# Editing a minibinder against a polyketide cyclase

The target was a polyketide cyclase from Actinomycetota.

Target sequence: MPELPSDADIACPASTIFDIIIDLKGEGRWLSESSAFKGTVEISTDPVQLGTTYREPGPIGVRNGVVTEFDPPTRITFDQPMTLKWHLGTLGVVLRYTLTPCDGGTHVHRVCTLTVPSHLALLKPIFVRSFRVESARTLAALKAYADRLGHDDATGASQP

Starting binder: MKELFKNMLDMLDEVNRLLKKEYGSLSDEELREMGIDPGDYPDFMPEYKEVYKKVKKLYDEAS

All structures and binding outcomes here are predictions, with no measurements behind them.

## Helix 1 and its neighbours

The first mutant was N7T/E22I. In binder helix 1, Asn7 had hydrogen-bonded to the backbone of target Trp86 and rested against Trp86 and Leu88, while Glu22 had touched target Ser34 and Ser35. The mutant ranked far lower than the starting design, which remained the current lead. Thr7 kept the packing without the hydrogen bond, Ile22 met target Val133 instead of the serines, and binder Asp10 lost Trp86. Threonine may have been too short to reach the backbone, though either edit could have caused the drop.

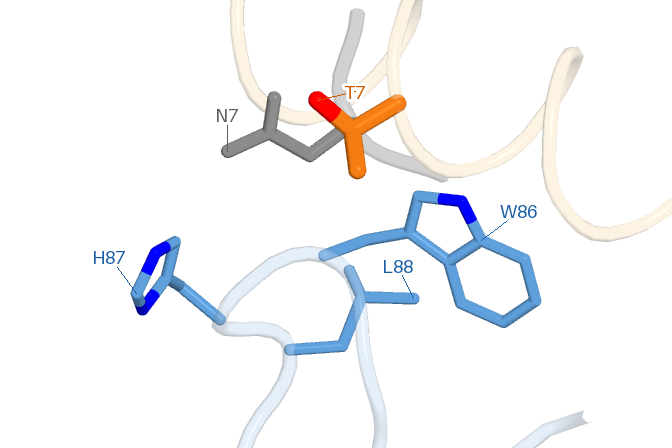
N7T beside target Trp86, His87 and Leu88, with the old side chain gray, the new one orange and target residues blue. Only one of the repeated predictions is pictured each time, with dashes for its possible hydrogen bonds; a bond that most other predictions lack is treated as absent in the text.

M11F/E22D enlarged binder Met11, which had sat among target Ile60, Trp86, Leu88, Leu123 and Phe127, and shortened Glu22 beside the two target serines. This mutant was predicted to bind more tightly and became the current lead. Phe11 kept the methionine's partners and added target Ile126, while Asp22 hydrogen-bonded to the backbone and side chain of target Ser35. Binder Met34 also gained target Arg137. The ring plausibly filled the hydrophobic pocket more fully, but its contribution could not be separated from the aspartate's.

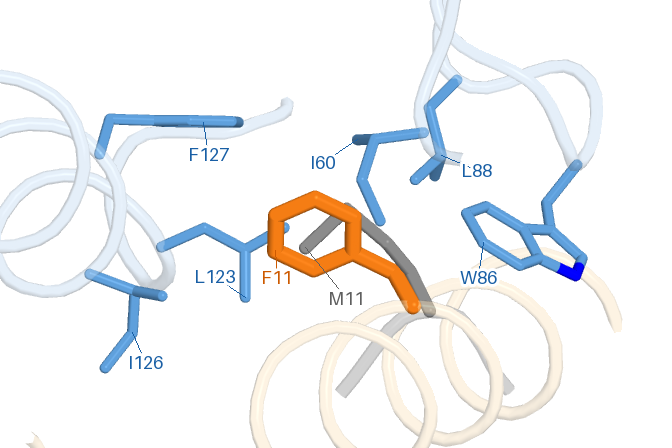
M11F among target Ile60, Trp86, Leu88, Leu123, Ile126 and Phe127.

Before L12Y/V55S, binder Leu12 had lain against target Leu123 and Ile126, and Val55, in helix 3, against target Leu122. The mutant scored far below the current lead. Tyr12 kept only Ile126, Ser55 had no lasting contact, and binder Val51 came off target Pro125 and Ile126. Despite a few new contacts along helix 1, a bulkier residue and a small polar one probably spoiled the fit around this hydrophobic target helix.

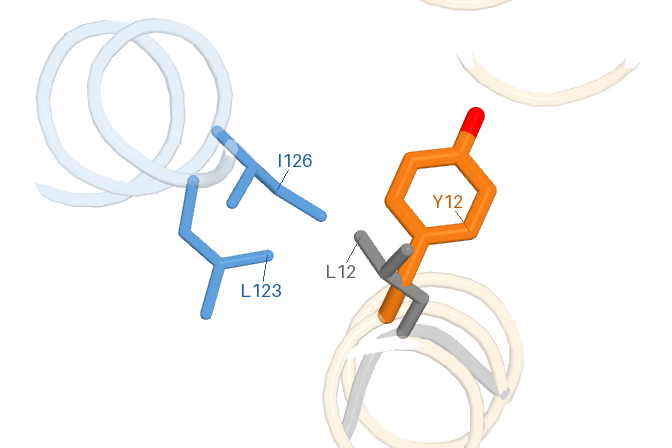
L12Y next to target Leu123 and Ile126.

E14I/G39S replaced binder Glu14, which had touched target Ile60 and Trp86, and Gly39, which had grazed target Arg129 from helix 3. Predicted binding was weaker. Ile14 held Trp86 alone, Ser39 still only brushed Arg129, and binder Phe11 lost target Ile126. A branched, nonpolar side chain may have sat poorly at the pocket's rim, or the backbone may have preferred glycine at 39; the contacts did not settle it.

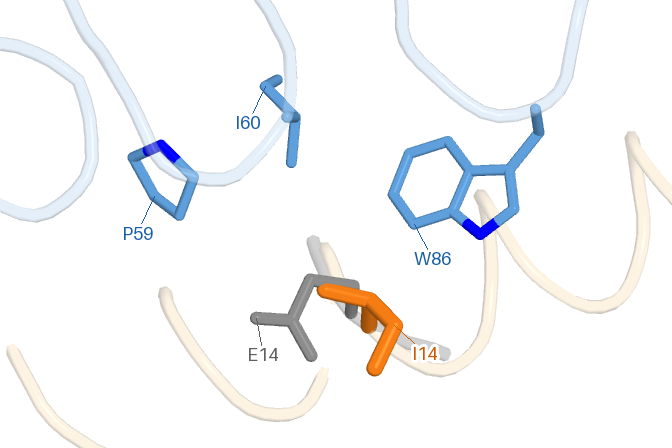
E14I with target Pro59, Ile60 and Trp86.

Next came F11D/D22S, at the binder phenylalanine in the hydrophobic pocket and the aspartate bonded to target Ser35. It ranked far lower than the current lead. The mutant could not be placed reliably on the target, so no new contacts could be read. The cost of burying a carboxylate among nonpolar side chains was the likeliest cause, although the serine edit came with it.

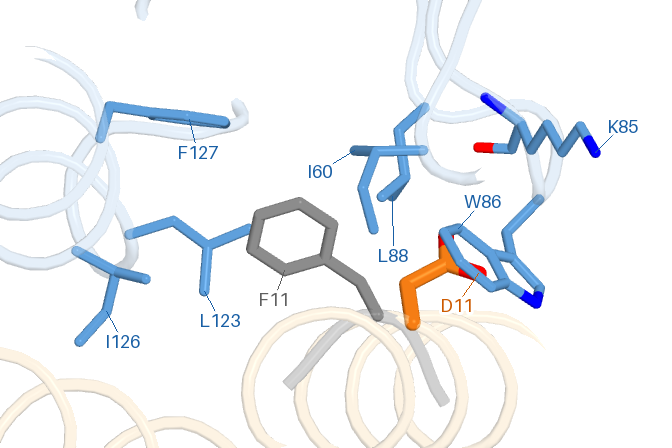
F11D laid onto the earlier design's pose, with target residues including Ile60, Trp86, Leu123 and Phe127.

## Around target Leu122 and Trp86

F5Y/P42Y changed binder Phe5 in helix 1 and Pro42 in helix 3, neither of which had touched the target consistently. The mutant scored above the current lead, and both edits were carried forward. Tyr5 just reached target Leu122, and Tyr42 found no regular partner. These contacts hardly explained the gain. Removing a proline, which lacks a backbone amide hydrogen, might have steadied helix 3.

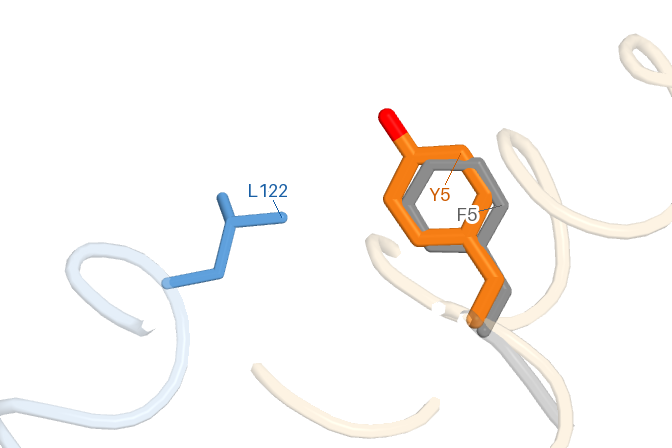
F5Y near target Leu122.

Binder Met8 had rested on target Leu120 and Leu123 when it was edited alone, as M8W. The mutant was predicted to bind more weakly. Trp8 kept both leucines and also reached target Leu88, His119 and Leu122. Touching more residues thus brought no benefit, perhaps because the rigid indole crowded a space to which flexible methionine could adapt.

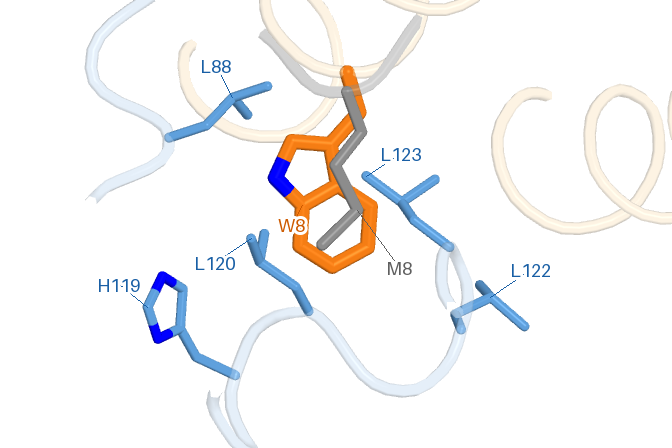
M8W among target Leu88, His119, Leu120, Leu122 and Leu123.

In L4A/D10F, the outgoing binder residues were Leu4, in faint contact with target Leu88 and His119, and Asp10, alongside target Trp86. It ranked about level with the current lead and was not kept. Ala4 still skimmed Leu88, and Phe10 lay against Trp86. Binder Met8 lost target Leu120, while Asp40 gained target Arg132. Pairing an aromatic ring with the tryptophan seemed to add little, unless the alanine offset it.

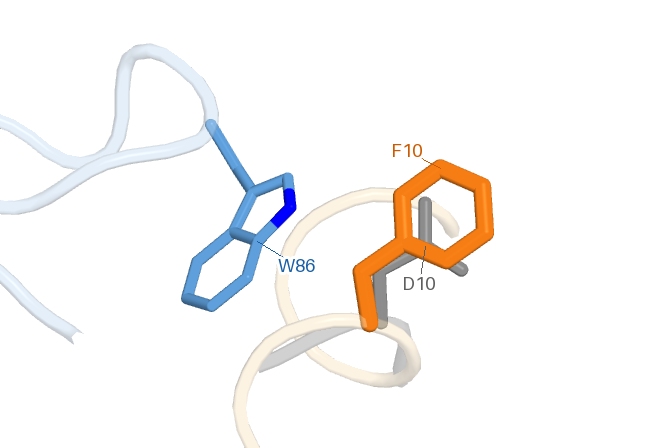
D10F beside target Trp86.

## The target's arginines and the pocket rim

M34K put a positive charge in binder helix 2, where Met34 had leaned on target Arg137. Predicted binding was essentially unchanged, and the current lead stood. Lys34 made only glancing contact with target Ala136, Arg137 and Ala140, which suggested that the methionine's packing had been worth little.

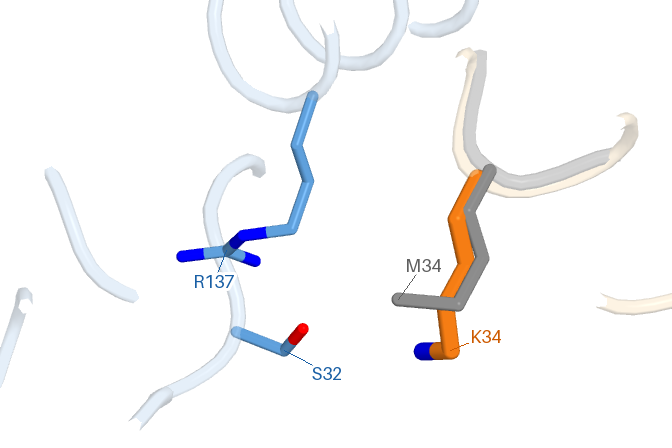
M34K with target Ser32 and Arg137.

Binder Asp43, in helix 3, had only brushed target Arg129 before the edit D43L. The mutant scored on a par with the current lead and was set aside. Leu43 was just as marginal a neighbour, so the position was probably too peripheral for its charge to matter.

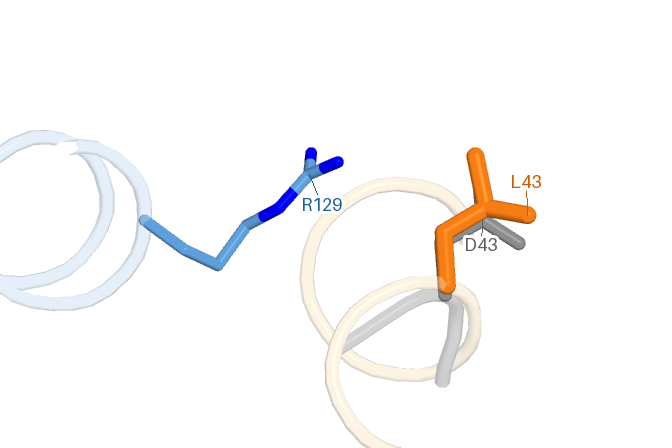
D43L near target Arg129.

E14R/V15L altered adjacent binder residues: Glu14, against target Ile60 and Trp86, and Val15, loosely near target Ile60, Ile126 and Ser130. The ranking hardly moved, and neither edit was kept. Arg14 retained only Trp86, Leu15 stayed as loose as the valine, and binder Phe11 lost Ile126. The tolerated charge reversal argued against any need for an acid at 14. E14I/G39S had shed the same Ile60 and Ile126 contacts, so those losses alone seemed unlikely to explain its decline.

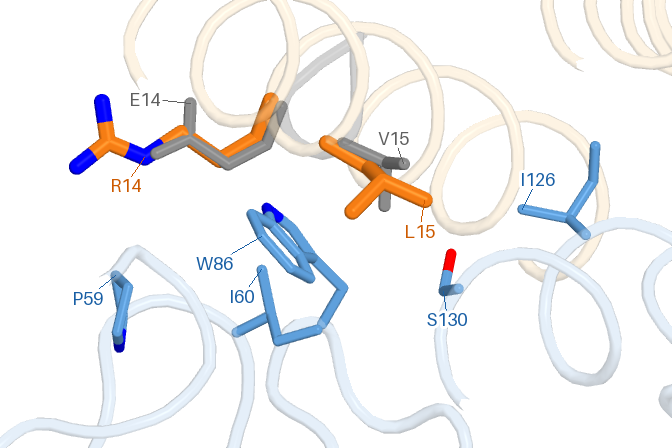
E14R/V15L with target Pro59, Ile60, Trp86, Ile126 and Ser130.

E14D/E47F shortened the same binder Glu14 beside target Ile60 and Trp86, and replaced helix 3 residue Glu47, which had formed a salt bridge with target Arg129. This mutant ranked lower. Asp14 hydrogen-bonded to Trp86 but left Ile60, and Phe47 lay against Arg129 with no charge to offer it. Binder Asp40 also lost a salt bridge to Arg129, and Val51 left target Pro125. Depriving the arginine of both acidic partners was a plausible cause, though the edits were not tested apart.

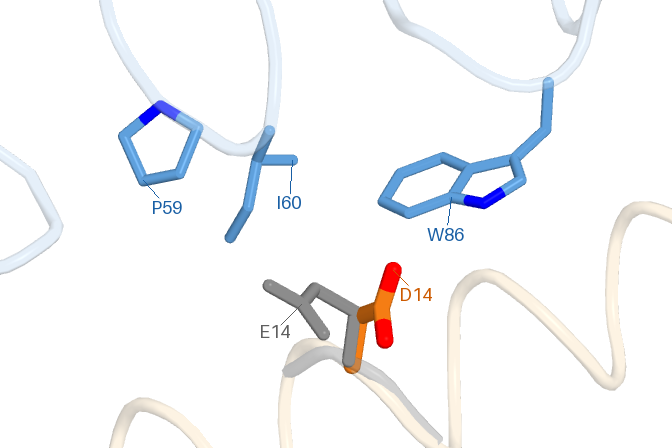
E14D beside target Pro59, Ile60 and Trp86.

## The target's Ser35 and Trp86 loops

D22Y/D43Y exchanged two binder aspartates, Asp22 with its hydrogen bonds to target Ser35 and Asp43 at the fringe of target Arg129. The mutant was predicted to bind about as tightly as the current lead, which stayed. Tyr22 rested on target Ser34 and Ser35 and hydrogen-bonded to target Lys38, while Tyr43 remained peripheral. The new bond may have made up for those lost, or they may never have mattered much.

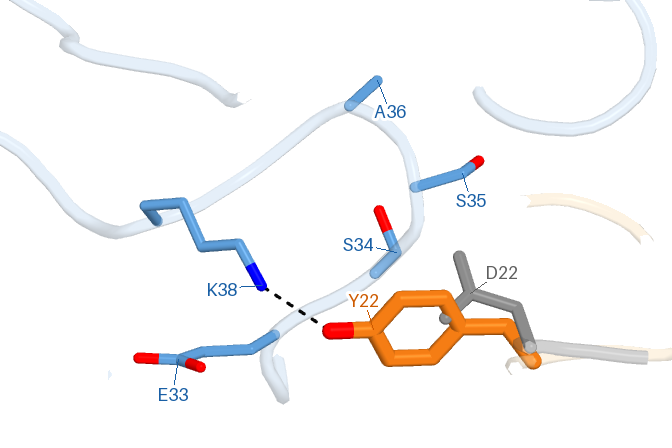
D22Y with target Glu33, Ser34, Ser35, Ala36 and Lys38.

The single edit D10L revisited the binder aspartate lying against target Trp86. It scored neither clearly above nor below the current lead and was not adopted. Leu10 kept Trp86, binder Val15 gained target Ile60, and binder Asp40 formed a salt bridge with target Arg132. With aspartate, phenylalanine and leucine all tolerated, position 10 appeared to have little chemical preference.

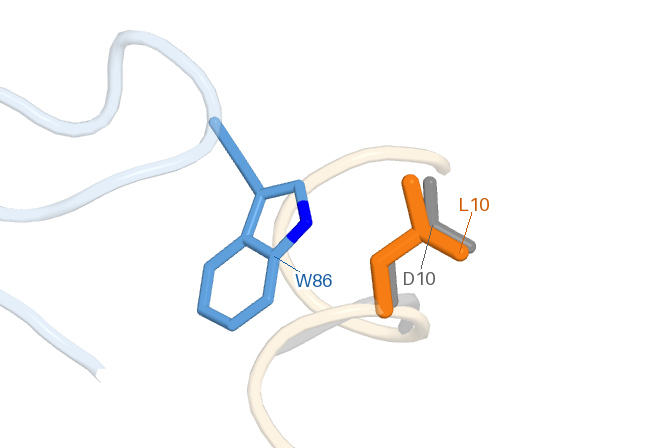
D10L against target Trp86.

## Helix 3 and the surface near target Arg129

E14S/E47D trimmed two binder glutamates, Glu14 by target Ile60 and Trp86 and Glu47 in its salt bridge to target Arg129. The mutant ranked roughly even, leaving the current lead in place. Ser14 still touched Trp86, and Asp47 preserved the salt bridge. Binder Tyr48 lost target Ile126, while Val15 and Val51 gained target Ile60 and Leu123, respectively. Set beside E14D/E47F, this suggested that charge mattered more than length at 47.

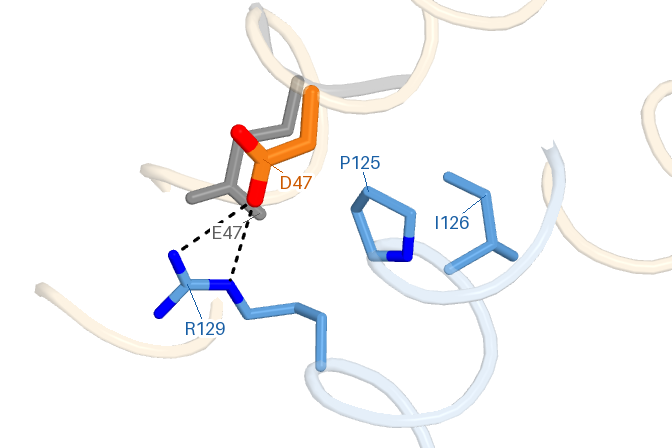
E47D with target Pro125, Ile126 and Arg129.

Y23G/F44E removed two binder rings: Tyr23 in helix 1 had contacted target Val133, and Phe44 in helix 3 had covered target Ile126 and Arg129. The mutant scored below the current lead. Gly23 had no stable partner, and Glu44 scarcely reached Arg129. Binder Met34 and Ile36 lost their hold on the target as Tyr42 and Met45 came into contact. Lost nonpolar packing was a likely reason, and glycine may also have loosened helix 1.

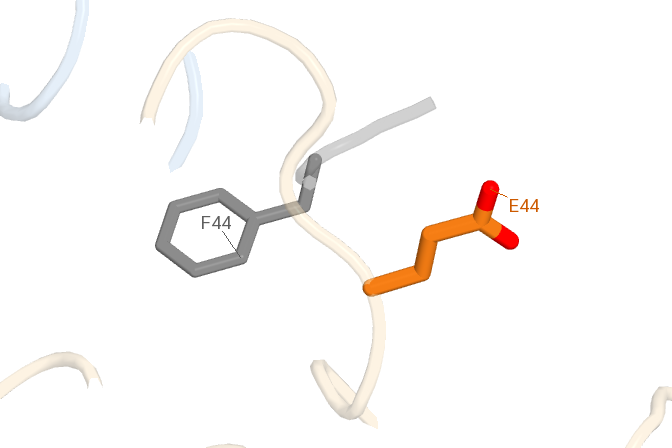
F44E, with the old binder laid onto the new pose and no target residue close enough to draw.

P46E replaced a proline in binder helix 3 that had made no sustained contact with the target. Binding was predicted to be tighter, and the mutant became the current lead. Glu46 did not engage the target either. Elsewhere, binder Tyr5 and Met8 settled onto target Leu122 and Phe44 gained target Ser130, although Asp40 lost its salt bridge to target Arg129. The benefit was presumably indirect, with a more regular helix seating other side chains better.

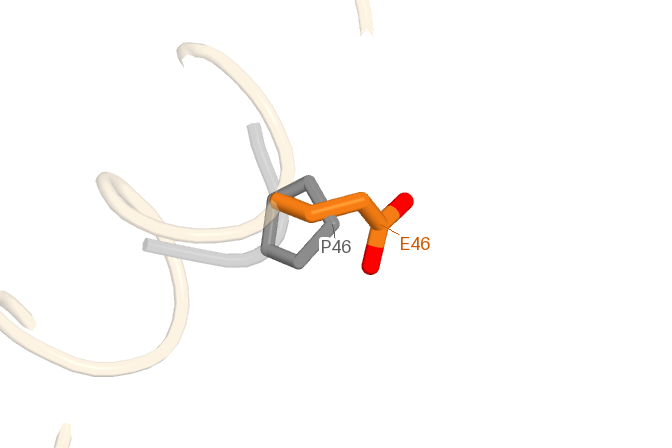
P46E, with no target residue near enough to be shown.

## The C-terminal end of helix 1

L19M changed binder Leu19, which had lacked a steady partner on the target. The mutant ranked alongside the current lead and was not retained. Met19 reached target Val133, and binder Asp40 and Asp43 gained target Arg132 and Arg129, respectively, but Tyr5 and Met8 slipped off target Leu122. The gains and losses may have cancelled.

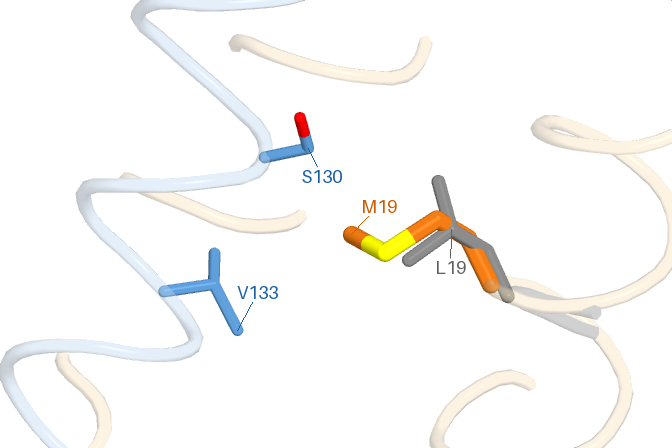
L19M near target Ser130 and Val133.

In D22H, histidine took the place of the binder aspartate hydrogen-bonded to target Ser35. Predicted binding stayed about the same, and the current lead held. His22 touched target Ser34 without those bonds, and binder Glu14 lost target Ile60. The Ser35 bonds therefore looked dispensable, which pointed indirectly to Phe11 as the more useful half of M11F/E22D.

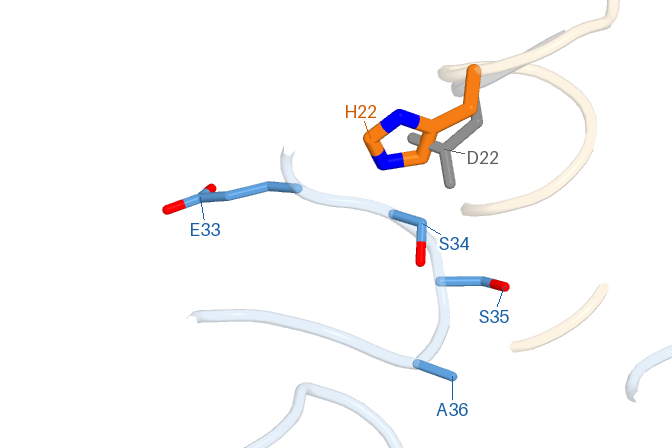
D22H beside target Glu33, Ser34, Ser35 and Ala36.

## The whole interface

The best design overall carried F5Y/M11F/E22D/P42Y/P46E. It ranked far higher than the start, and its interface was modelled with confidence.

Final binder: MKELYKNMLDFLDEVNRLLKKDYGSLSDEELREMGIDPGDYYDFMEEYKEVYKKVKKLYDEAS

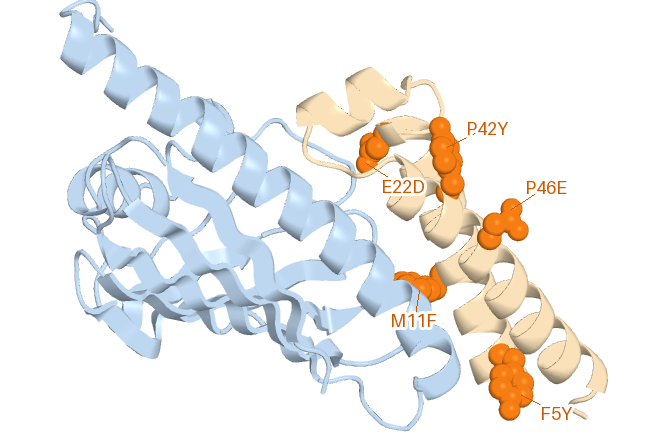
The final complex, with the target pale blue, the binder pale orange and side chains that differ from the start as orange spheres.

The predictions favored a hydrophobic centre, with phenylalanine at binder position 11 among target Ile60, Trp86, Leu88, Leu123, Ile126 and Phe127. Around it, binder Met8, Leu12, Phe44, Val51 and Val55 covered the target's nonpolar stretch from Leu120 to Ile126. The preferred polar partners were an asparagine at 7, bonded to the backbone of target Trp86, and an acid of either length at 47, facing target Arg129. Most of these preferences were inferred from paired edits. Helix 3 fared better without its prolines, an effect isolated only at 46, while binder positions 10, 19, 22, 34 and 43 each accepted substitution with little change.

The changes to avoid, on these predictions, were a charge in the pocket at binder position 11 and tryptophan at 8. Paired edits also cautioned against threonine at 7, tyrosine at 12, serine at 55, losing the acid at 47, and stripping the rings from 23 and 44.